User: How does a nanobody grip a site where exposed hydrophobic side chains sit among arginines, lysine and loop backbone? The target is a very short patch repair endonuclease from Pseudomonadota.

Target: MGSFNLPTTPQRSRIMSAIRGRDNISTERRMVKILRSQKISGWRRHMKLPGSPDFAFPVGHVAVFVHGCFWHGCPRCYKEPRSNVEYWREKIARNRKRDAKVARQLRRLSWRVLSFWEHSLGDADAVAARIRRALINRLG

Starting nanobody: QVQLVESGGGLVQPGGRLRLSCAASGFTSSIQVMQWYRQSPGTERELVAAINLETGGTDYGDSVKGRFTISRDNAKTTVYLEMNSLKPEDTATYYCSALTITSTYWGRGTQVTVSS

Co-folded model of the target and the binder:
């Protein structure tokens, strides 16, 4: 076998979009379960804000992101893939840089930014407490 | 036993006024924020107004700014929602909610209907 059969850029983009989409649906469902079980309301999904936060609280101006541990290189959970190492390192680095830029943009618009790692969603009480504290602090 | 009891709902004509009350009782931890939400059939529950019981700081949903006012009594056990210039779009069940650091509590709701 004389050449690698790596996906082309368009094919790679489609594969990565499908994986990201599936992970986003899973983390979004987990957060919705937390918010509902903790009886927290007032959140909206898909608000038109910088970075398209997974959830936003329009009253209180709190934006919530849930980061996939793989896609964003969680220090605790991330294990570097055995193949395409440079691709994944670059992808993680771009995602981290974009996350920081988005957070700055939102803060300039007077939004409080909360970020959660996917793995932290296992502790629903801790997640809810962070959200409640943010909402409380936004009112003075 | 923790309770939030809403009152003051009813039927009113467009342009009318109503005052909702929410009495809190049975709380063992300090309530930090009290809120009013509303929900019409087939819609998502919408936060209408919030007040920080310690600071008096308030915030409002865009659709009610300038028309609704949230306030608290001196004992910080009752909050009010003064609703002015009511529109048919304000028709909903209005729910009181209380936030502590560890928990969120809900009342049973009171119906507000704005119709000619």

Model: It has to cover the greasy patches while satisfying the polar groups around them. The site joins the target's last helix and tail, including Arg132, Ile136 and Leu139, to loops carrying Lys39, Ser41 and Val59. Numbering is sequential along each chain, with no antibody scheme. All structures and binding changes here are computed, not measured.

User: In the binder's CDR3, Thr100 grazes the target's Arg132 and Ile136, and Ser103 grazes Arg132. Would ordering T100Y+S103W give me a better binder?

Model: No, a far worse one is predicted. The variant has no reliable pose, so its contacts are unknown. Two large rings may be too much beside the helix, but neither can be singled out.

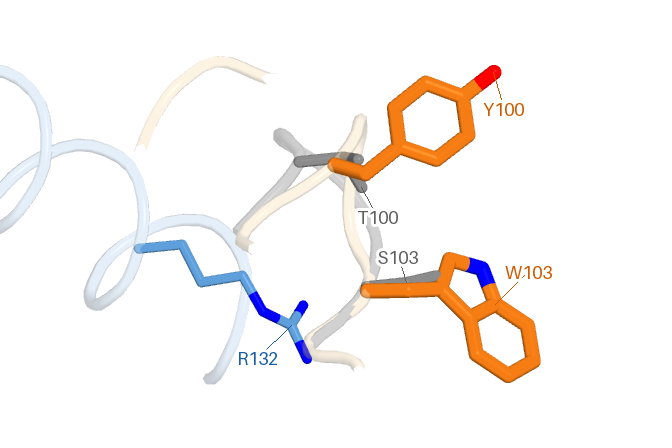
T100Y+S103W laid onto the earlier pose near Arg132, with old side chains gray, new ones orange and target residues blue. The close-ups each come from a single predicted structure, whose polar contacts are dashed; the text counts only contacts that most of the models share.

User: Gly57 in CDR2 brushes the target's Leu139, and Ile101 in CDR3 lightly touches its Ala129, Arg132, Arg133 and Ile136. Is binding preserved, improved or reduced following G57W+I101W?

Model: Greatly reduced, in the prediction, again without a trustworthy pose. A light contact need not mean there is room for tryptophan, though either mutation could be responsible.

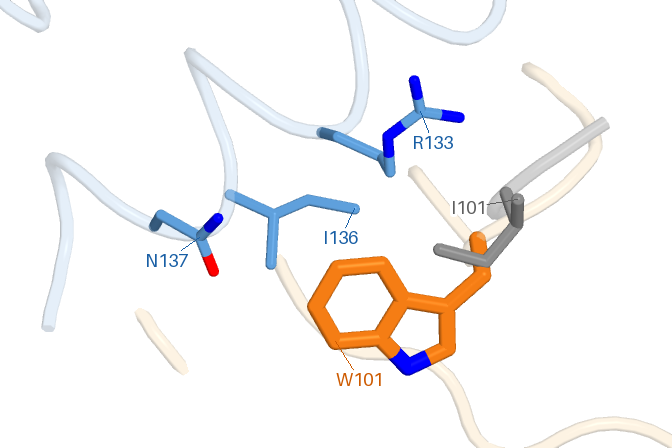
I101W with the target's Arg133, Ile136 and Asn137.

User: Binder Ser103 only skims the target's Arg132. What does S103G alone do?

Model: It strengthens predicted binding and becomes the best design so far. Gly103 still only skims Arg132, but contacts shift elsewhere. Binder Leu99 now packs against Ile136, and binder Asp59 moves its hydrogen bond from the backbone of Gly60 to that of Gly140. The binder's Asn52 and Thr55 lose their contacts with Leu139. The gain may come from this resettling.

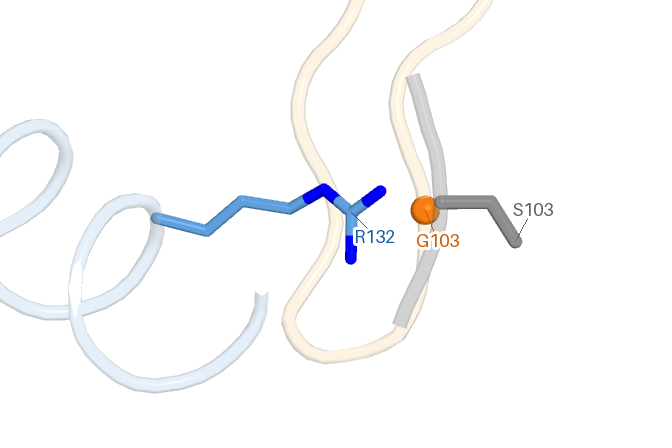
S103G with the target's Arg132.

User: Ala50 in CDR2 rests against the target's Leu139. True or false: A50Y would outperform the best design so far.

Model: False, it is predicted to fall far short. Tyr50 reaches the target's Val59 and Gly60 as well as Leu139, and binder Thr55 regains its hydrogen bond. However, binder Asp59 loses its bond to Gly140, and Thr102 its backbone bond to Arg132. The ring probably disturbs the fit around Leu139.

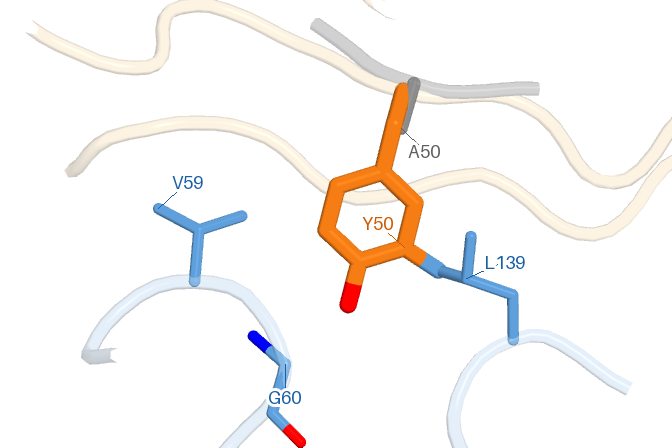
A50Y with the target's Val59, Gly60 and Leu139.

User: Asp59 in CDR2 hydrogen-bonds to the backbone of the target's Gly140. Would D59K give me a better binder?

Model: Yes, a better one is predicted, and it carries forward with Gly103. The hydrogen bond goes, but Lys59 lies against the target's Val59 and Leu139, and framework Leu47 also reaches Leu139. Lysine's hydrocarbon stem likely suits these nonpolar neighbors better than a short carboxylate does.

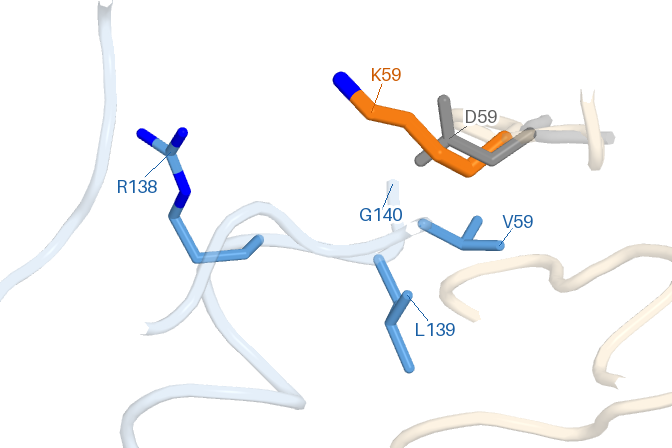
D59K with the target's Val59, Arg138, Leu139 and Gly140.

User: Thr102 in CDR3 bonds to the target's Arg132 through its backbone. Does T102K preserve, improve or reduce binding?

Model: Predicted binding is preserved, so the mutation is not kept. Lys102 makes the same hydrogen bond, which needs no particular side-chain group.

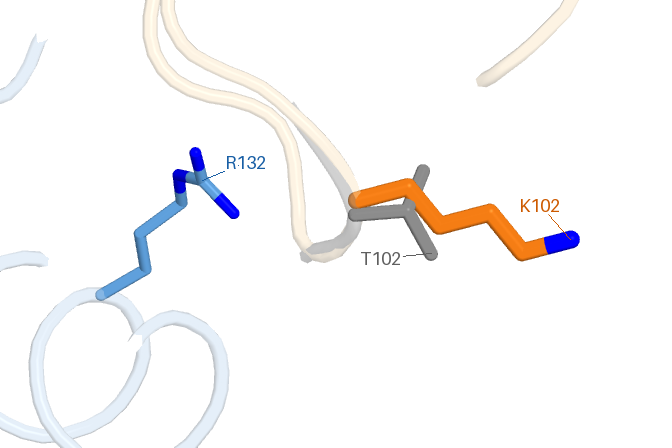
T102K with the target's Arg132.

User: Thr58 in CDR2 has a glancing contact with the target's Gly140. What does T58W do?

Model: Nothing notable; computed binding holds steady, and Thr58 stays. Trp58 is just as marginal a contact, so its ring probably lies outside the interface.

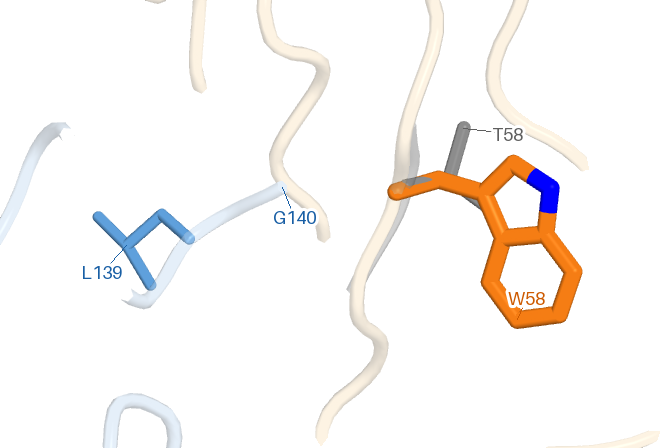
T58W with the target's Leu139 and Gly140.

User: Binder Asn52 now hydrogen-bonds to the backbone of the target's Ile136 and packs against Gly140, while Thr102 has its backbone bond to Arg132. True or false: N52L+T102Y would outperform the best design so far.

Model: False, it is expected to underperform. Leu52 keeps the Gly140 contact, but its side chain cannot hydrogen-bond, and Tyr102 only grazes Arg132. Binder Leu47 also leaves Leu139, and Lys59 leaves the target's Val59. The lost bonds are a plausible cause, though the two mutations cannot be separated here.

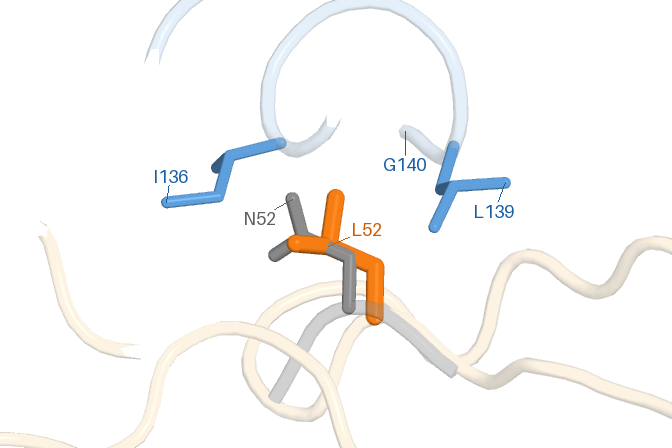
N52L with the target's Ile136, Leu139 and Gly140.

User: Binder Thr102 bonds to the target's Arg132 through its backbone, and Gly103 brushes the same residue. Would ordering T102K+G103K give me a better binder?

Model: Yes, by prediction, and this becomes the best design so far. Both lysines keep the old contacts, while neighboring Ile101 gains packing against the target's Ala129 and a backbone hydrogen bond to Arg132. CDR3 seems to sit better on the helix. T102K alone was neutral, which points to position 103 or to the combination.

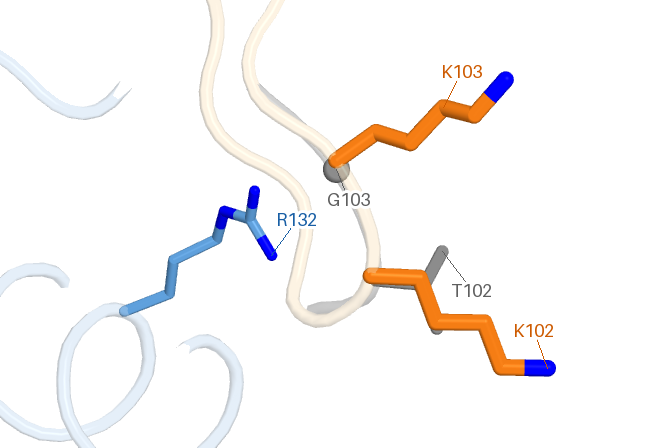
T102K+G103K with the target's Arg132.

User: Binder Ala50 still sits against the target's Leu139. On this new background, is binding preserved, improved or reduced by A50Y?

Model: Reduced, according to the prediction. Tyr50 keeps the Leu139 contact and binder Asn52 gains one, but Leu47 loses Leu139 and Asn52 loses Gly140. Two losses on different backgrounds suggest that the ring crowds the target's tail.

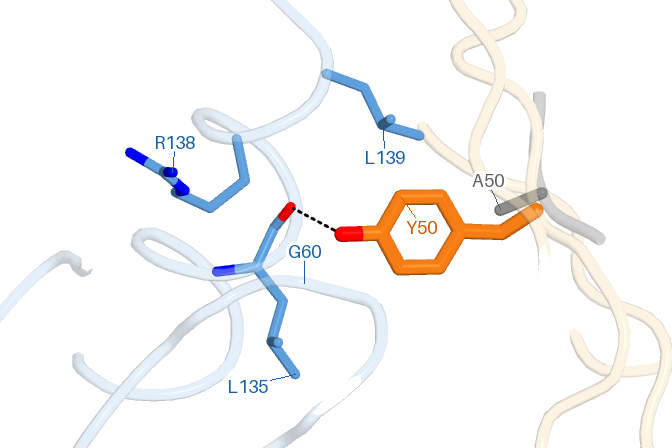
A50Y with the target's Gly60, Leu135, Arg138 and Leu139.

User: Thr104 in CDR3 packs against the target's Lys39 and hydrogen-bonds to its Arg132. What does T104A do?

Model: It weakens modelled binding. Ala104 still meets Lys39, but the bond to Arg132 is gone, and binder Ile101 slips off Ala129. The threonine hydroxyl probably helps anchor the loop to the helix.

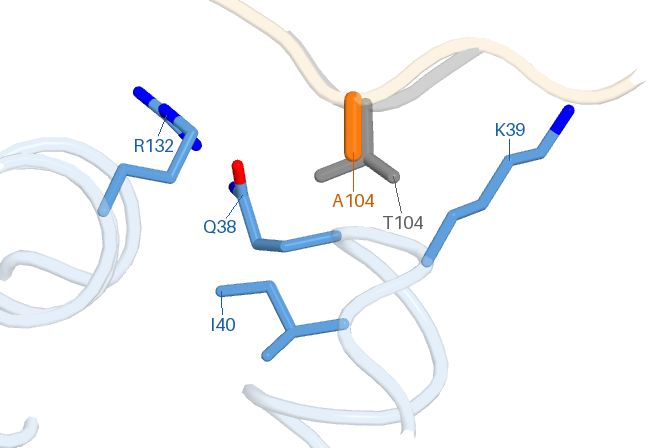
T104A with the target's Gln38, Lys39, Ile40 and Arg132.

User: Binder Lys103 is in slight contact with the target's Arg132. True or false: K103E would outperform the best design so far.

Model: False, the two are predicted to tie, and Lys103 stays. Glu103 remains at the fringe of Arg132 and forms no salt bridge. Since reversing the charge changes so little, positive charge here is unlikely to explain the earlier gain.

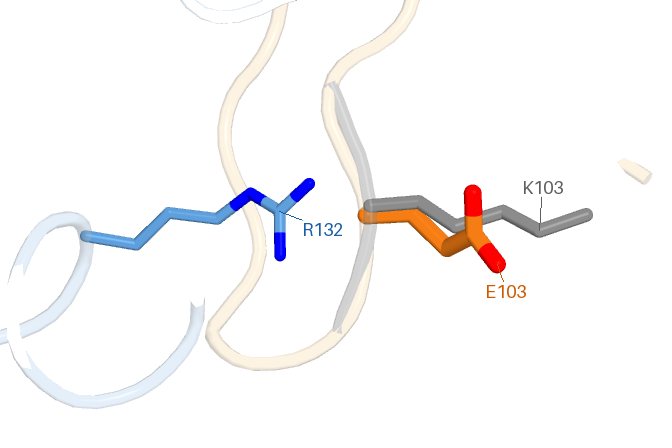
K103E with the target's Arg132.

User: Val33 in CDR1 packs against the target's Ile136 and Leu139, while binder Asn52 bonds to the Ile136 backbone and touches Gly140. Would V33M+N52K give me a better binder?

Model: No, an equivalent one is predicted, so neither is kept. Met33 adds a contact with Leu135. Lys52 lies along Ile136, Leu139 and Gly140, and bonds to the Gly140 backbone instead. Binder Lys59 gains Arg138, but Leu47 loses Leu139, and Leu99 trades Ile136 for Arg132. The gains and losses appear to cancel.

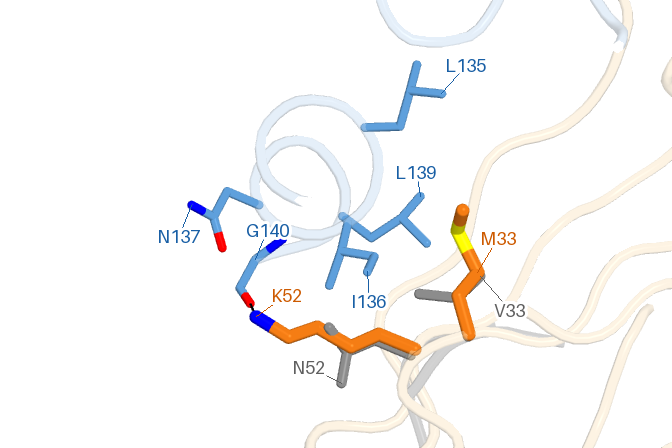
V33M+N52K with the target's Leu135, Ile136, Asn137, Leu139 and Gly140.

User: Ile51 in CDR2 hardly reaches the target's Leu139. Does I51V preserve, improve or reduce binding?

Model: It preserves predicted binding, and Ile51 stays. Val51 is equally remote from Leu139, so the missing methylene likely did little at the interface.

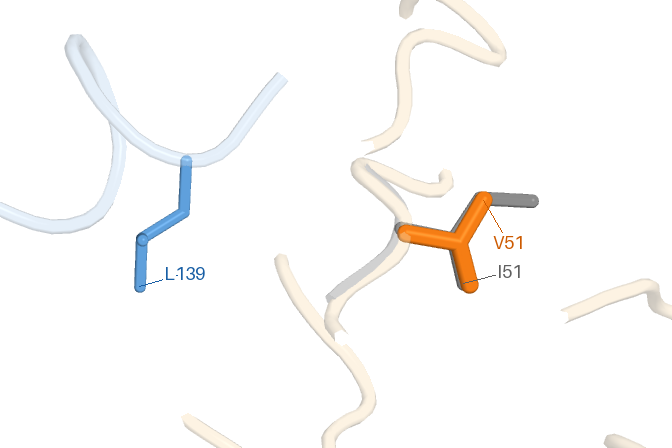
I51V with the target's Leu139.

User: Back to binder Asn52, with its bond to the target's Ile136 backbone and its contact with Gly140. What does N52Y do?

Model: It weakens computed binding. Tyr52 keeps the packing but loses the hydrogen bond. Both losing variants at this position lacked a bond to the target's backbone, whereas the tying lysine variant made one, so that bond probably matters.

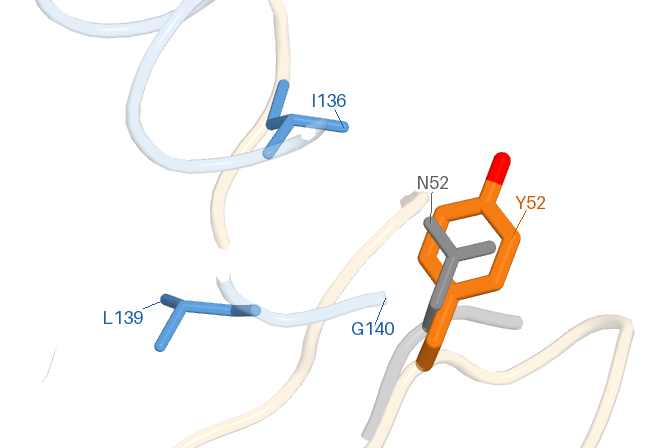
N52Y with the target's Ile136, Leu139 and Gly140.

User: Binder Lys59 lies against the target's Val59 and Leu139. True or false: K59V would outperform the best design so far.

Model: False, a tie is predicted, and the lysine stays. The binder's new valine covers the same two residues. This suggests that D59K helped through nonpolar packing or removal of the aspartate, with little owed to the positive charge.

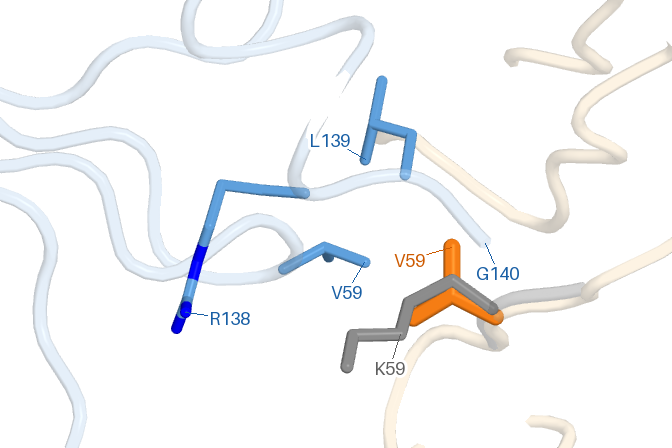
K59V with the target's Val59, Arg138, Leu139 and Gly140.

User: Binder Lys103 still only brushes the target's Arg132. Would ordering K103I give me a better binder?

Model: No, an equivalent one is expected, so it is not adopted. Ile103 makes the same faint contact. Lysine, glutamate and isoleucine all serve here, and direct contacts do not explain why the earlier changes at this position accompanied gains.

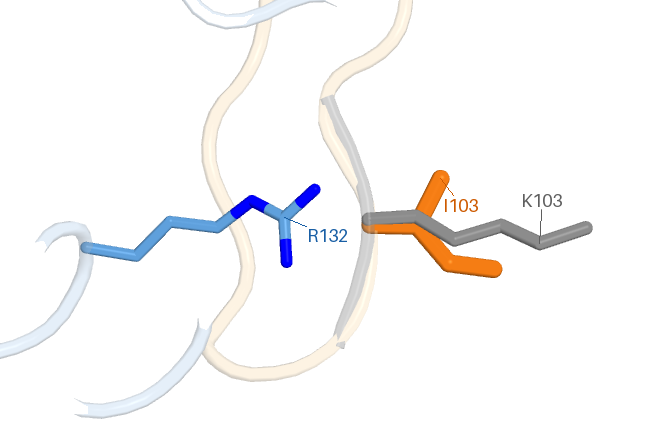
K103I with the target's Arg132.

User: Which design comes out best overall?

Model: The one from the T102K+G103K step, which differs from the start by D59K+T102K+S103K. It is predicted to bind far better than the starting nanobody, with a confidently modelled interface.

Final design: QVQLVESGGGLVQPGGRLRLSCAASGFTSSIQVMQWYRQSPGTERELVAAINLETGGTKYGDSVKGRFTISRDNAKTTVYLEMNSLKPEDTATYYCSALTIKKTYWGRGTQVTVSS

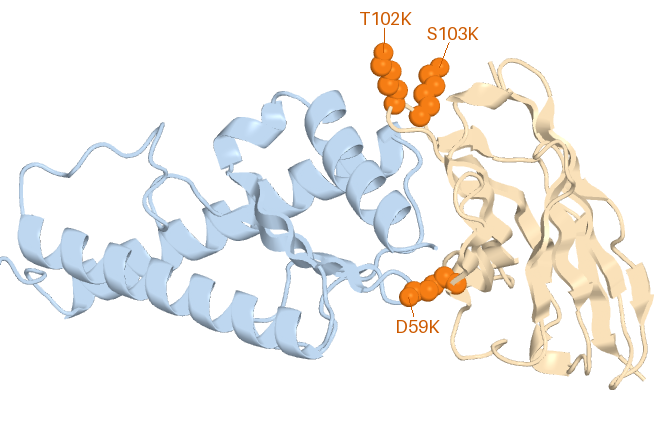
The final complex, with the target pale blue, the binder pale orange and side chains that differ from the start as orange spheres.

User: What does this target want from a binder?

Model: The predictions favor close nonpolar cover over the target's Ile136, Leu139 and Val59. The binder supplies it with Gln32, Val33, Leu47, Ala50, Leu99 and the side chain at 59, where lysine and valine serve equally and aspartate does less well.

They also favor well-placed hydrogen bonds around that patch. Binder position 52 needs a donor that reaches the target's backbone, as asparagine does. The target's Arg132 is held by Thr104, whose hydroxyl is worth keeping, and by the backbone of binder residues 101 and 102, while Ile101 packs against Ala129 and Arg133. Framework Tyr37 and Trp106 bond to the backbone of the target's Ser41 and Lys39, although no step tests them.

Binder positions 51, 58 and 103 tolerate the single swaps made on the later designs. The changes to avoid are tyrosine at 50 or 52, alanine at 104, and the combination N52L+T102Y. Paired large aromatics at 100 and 103, or at 57 and 101, leave no credible predicted pose.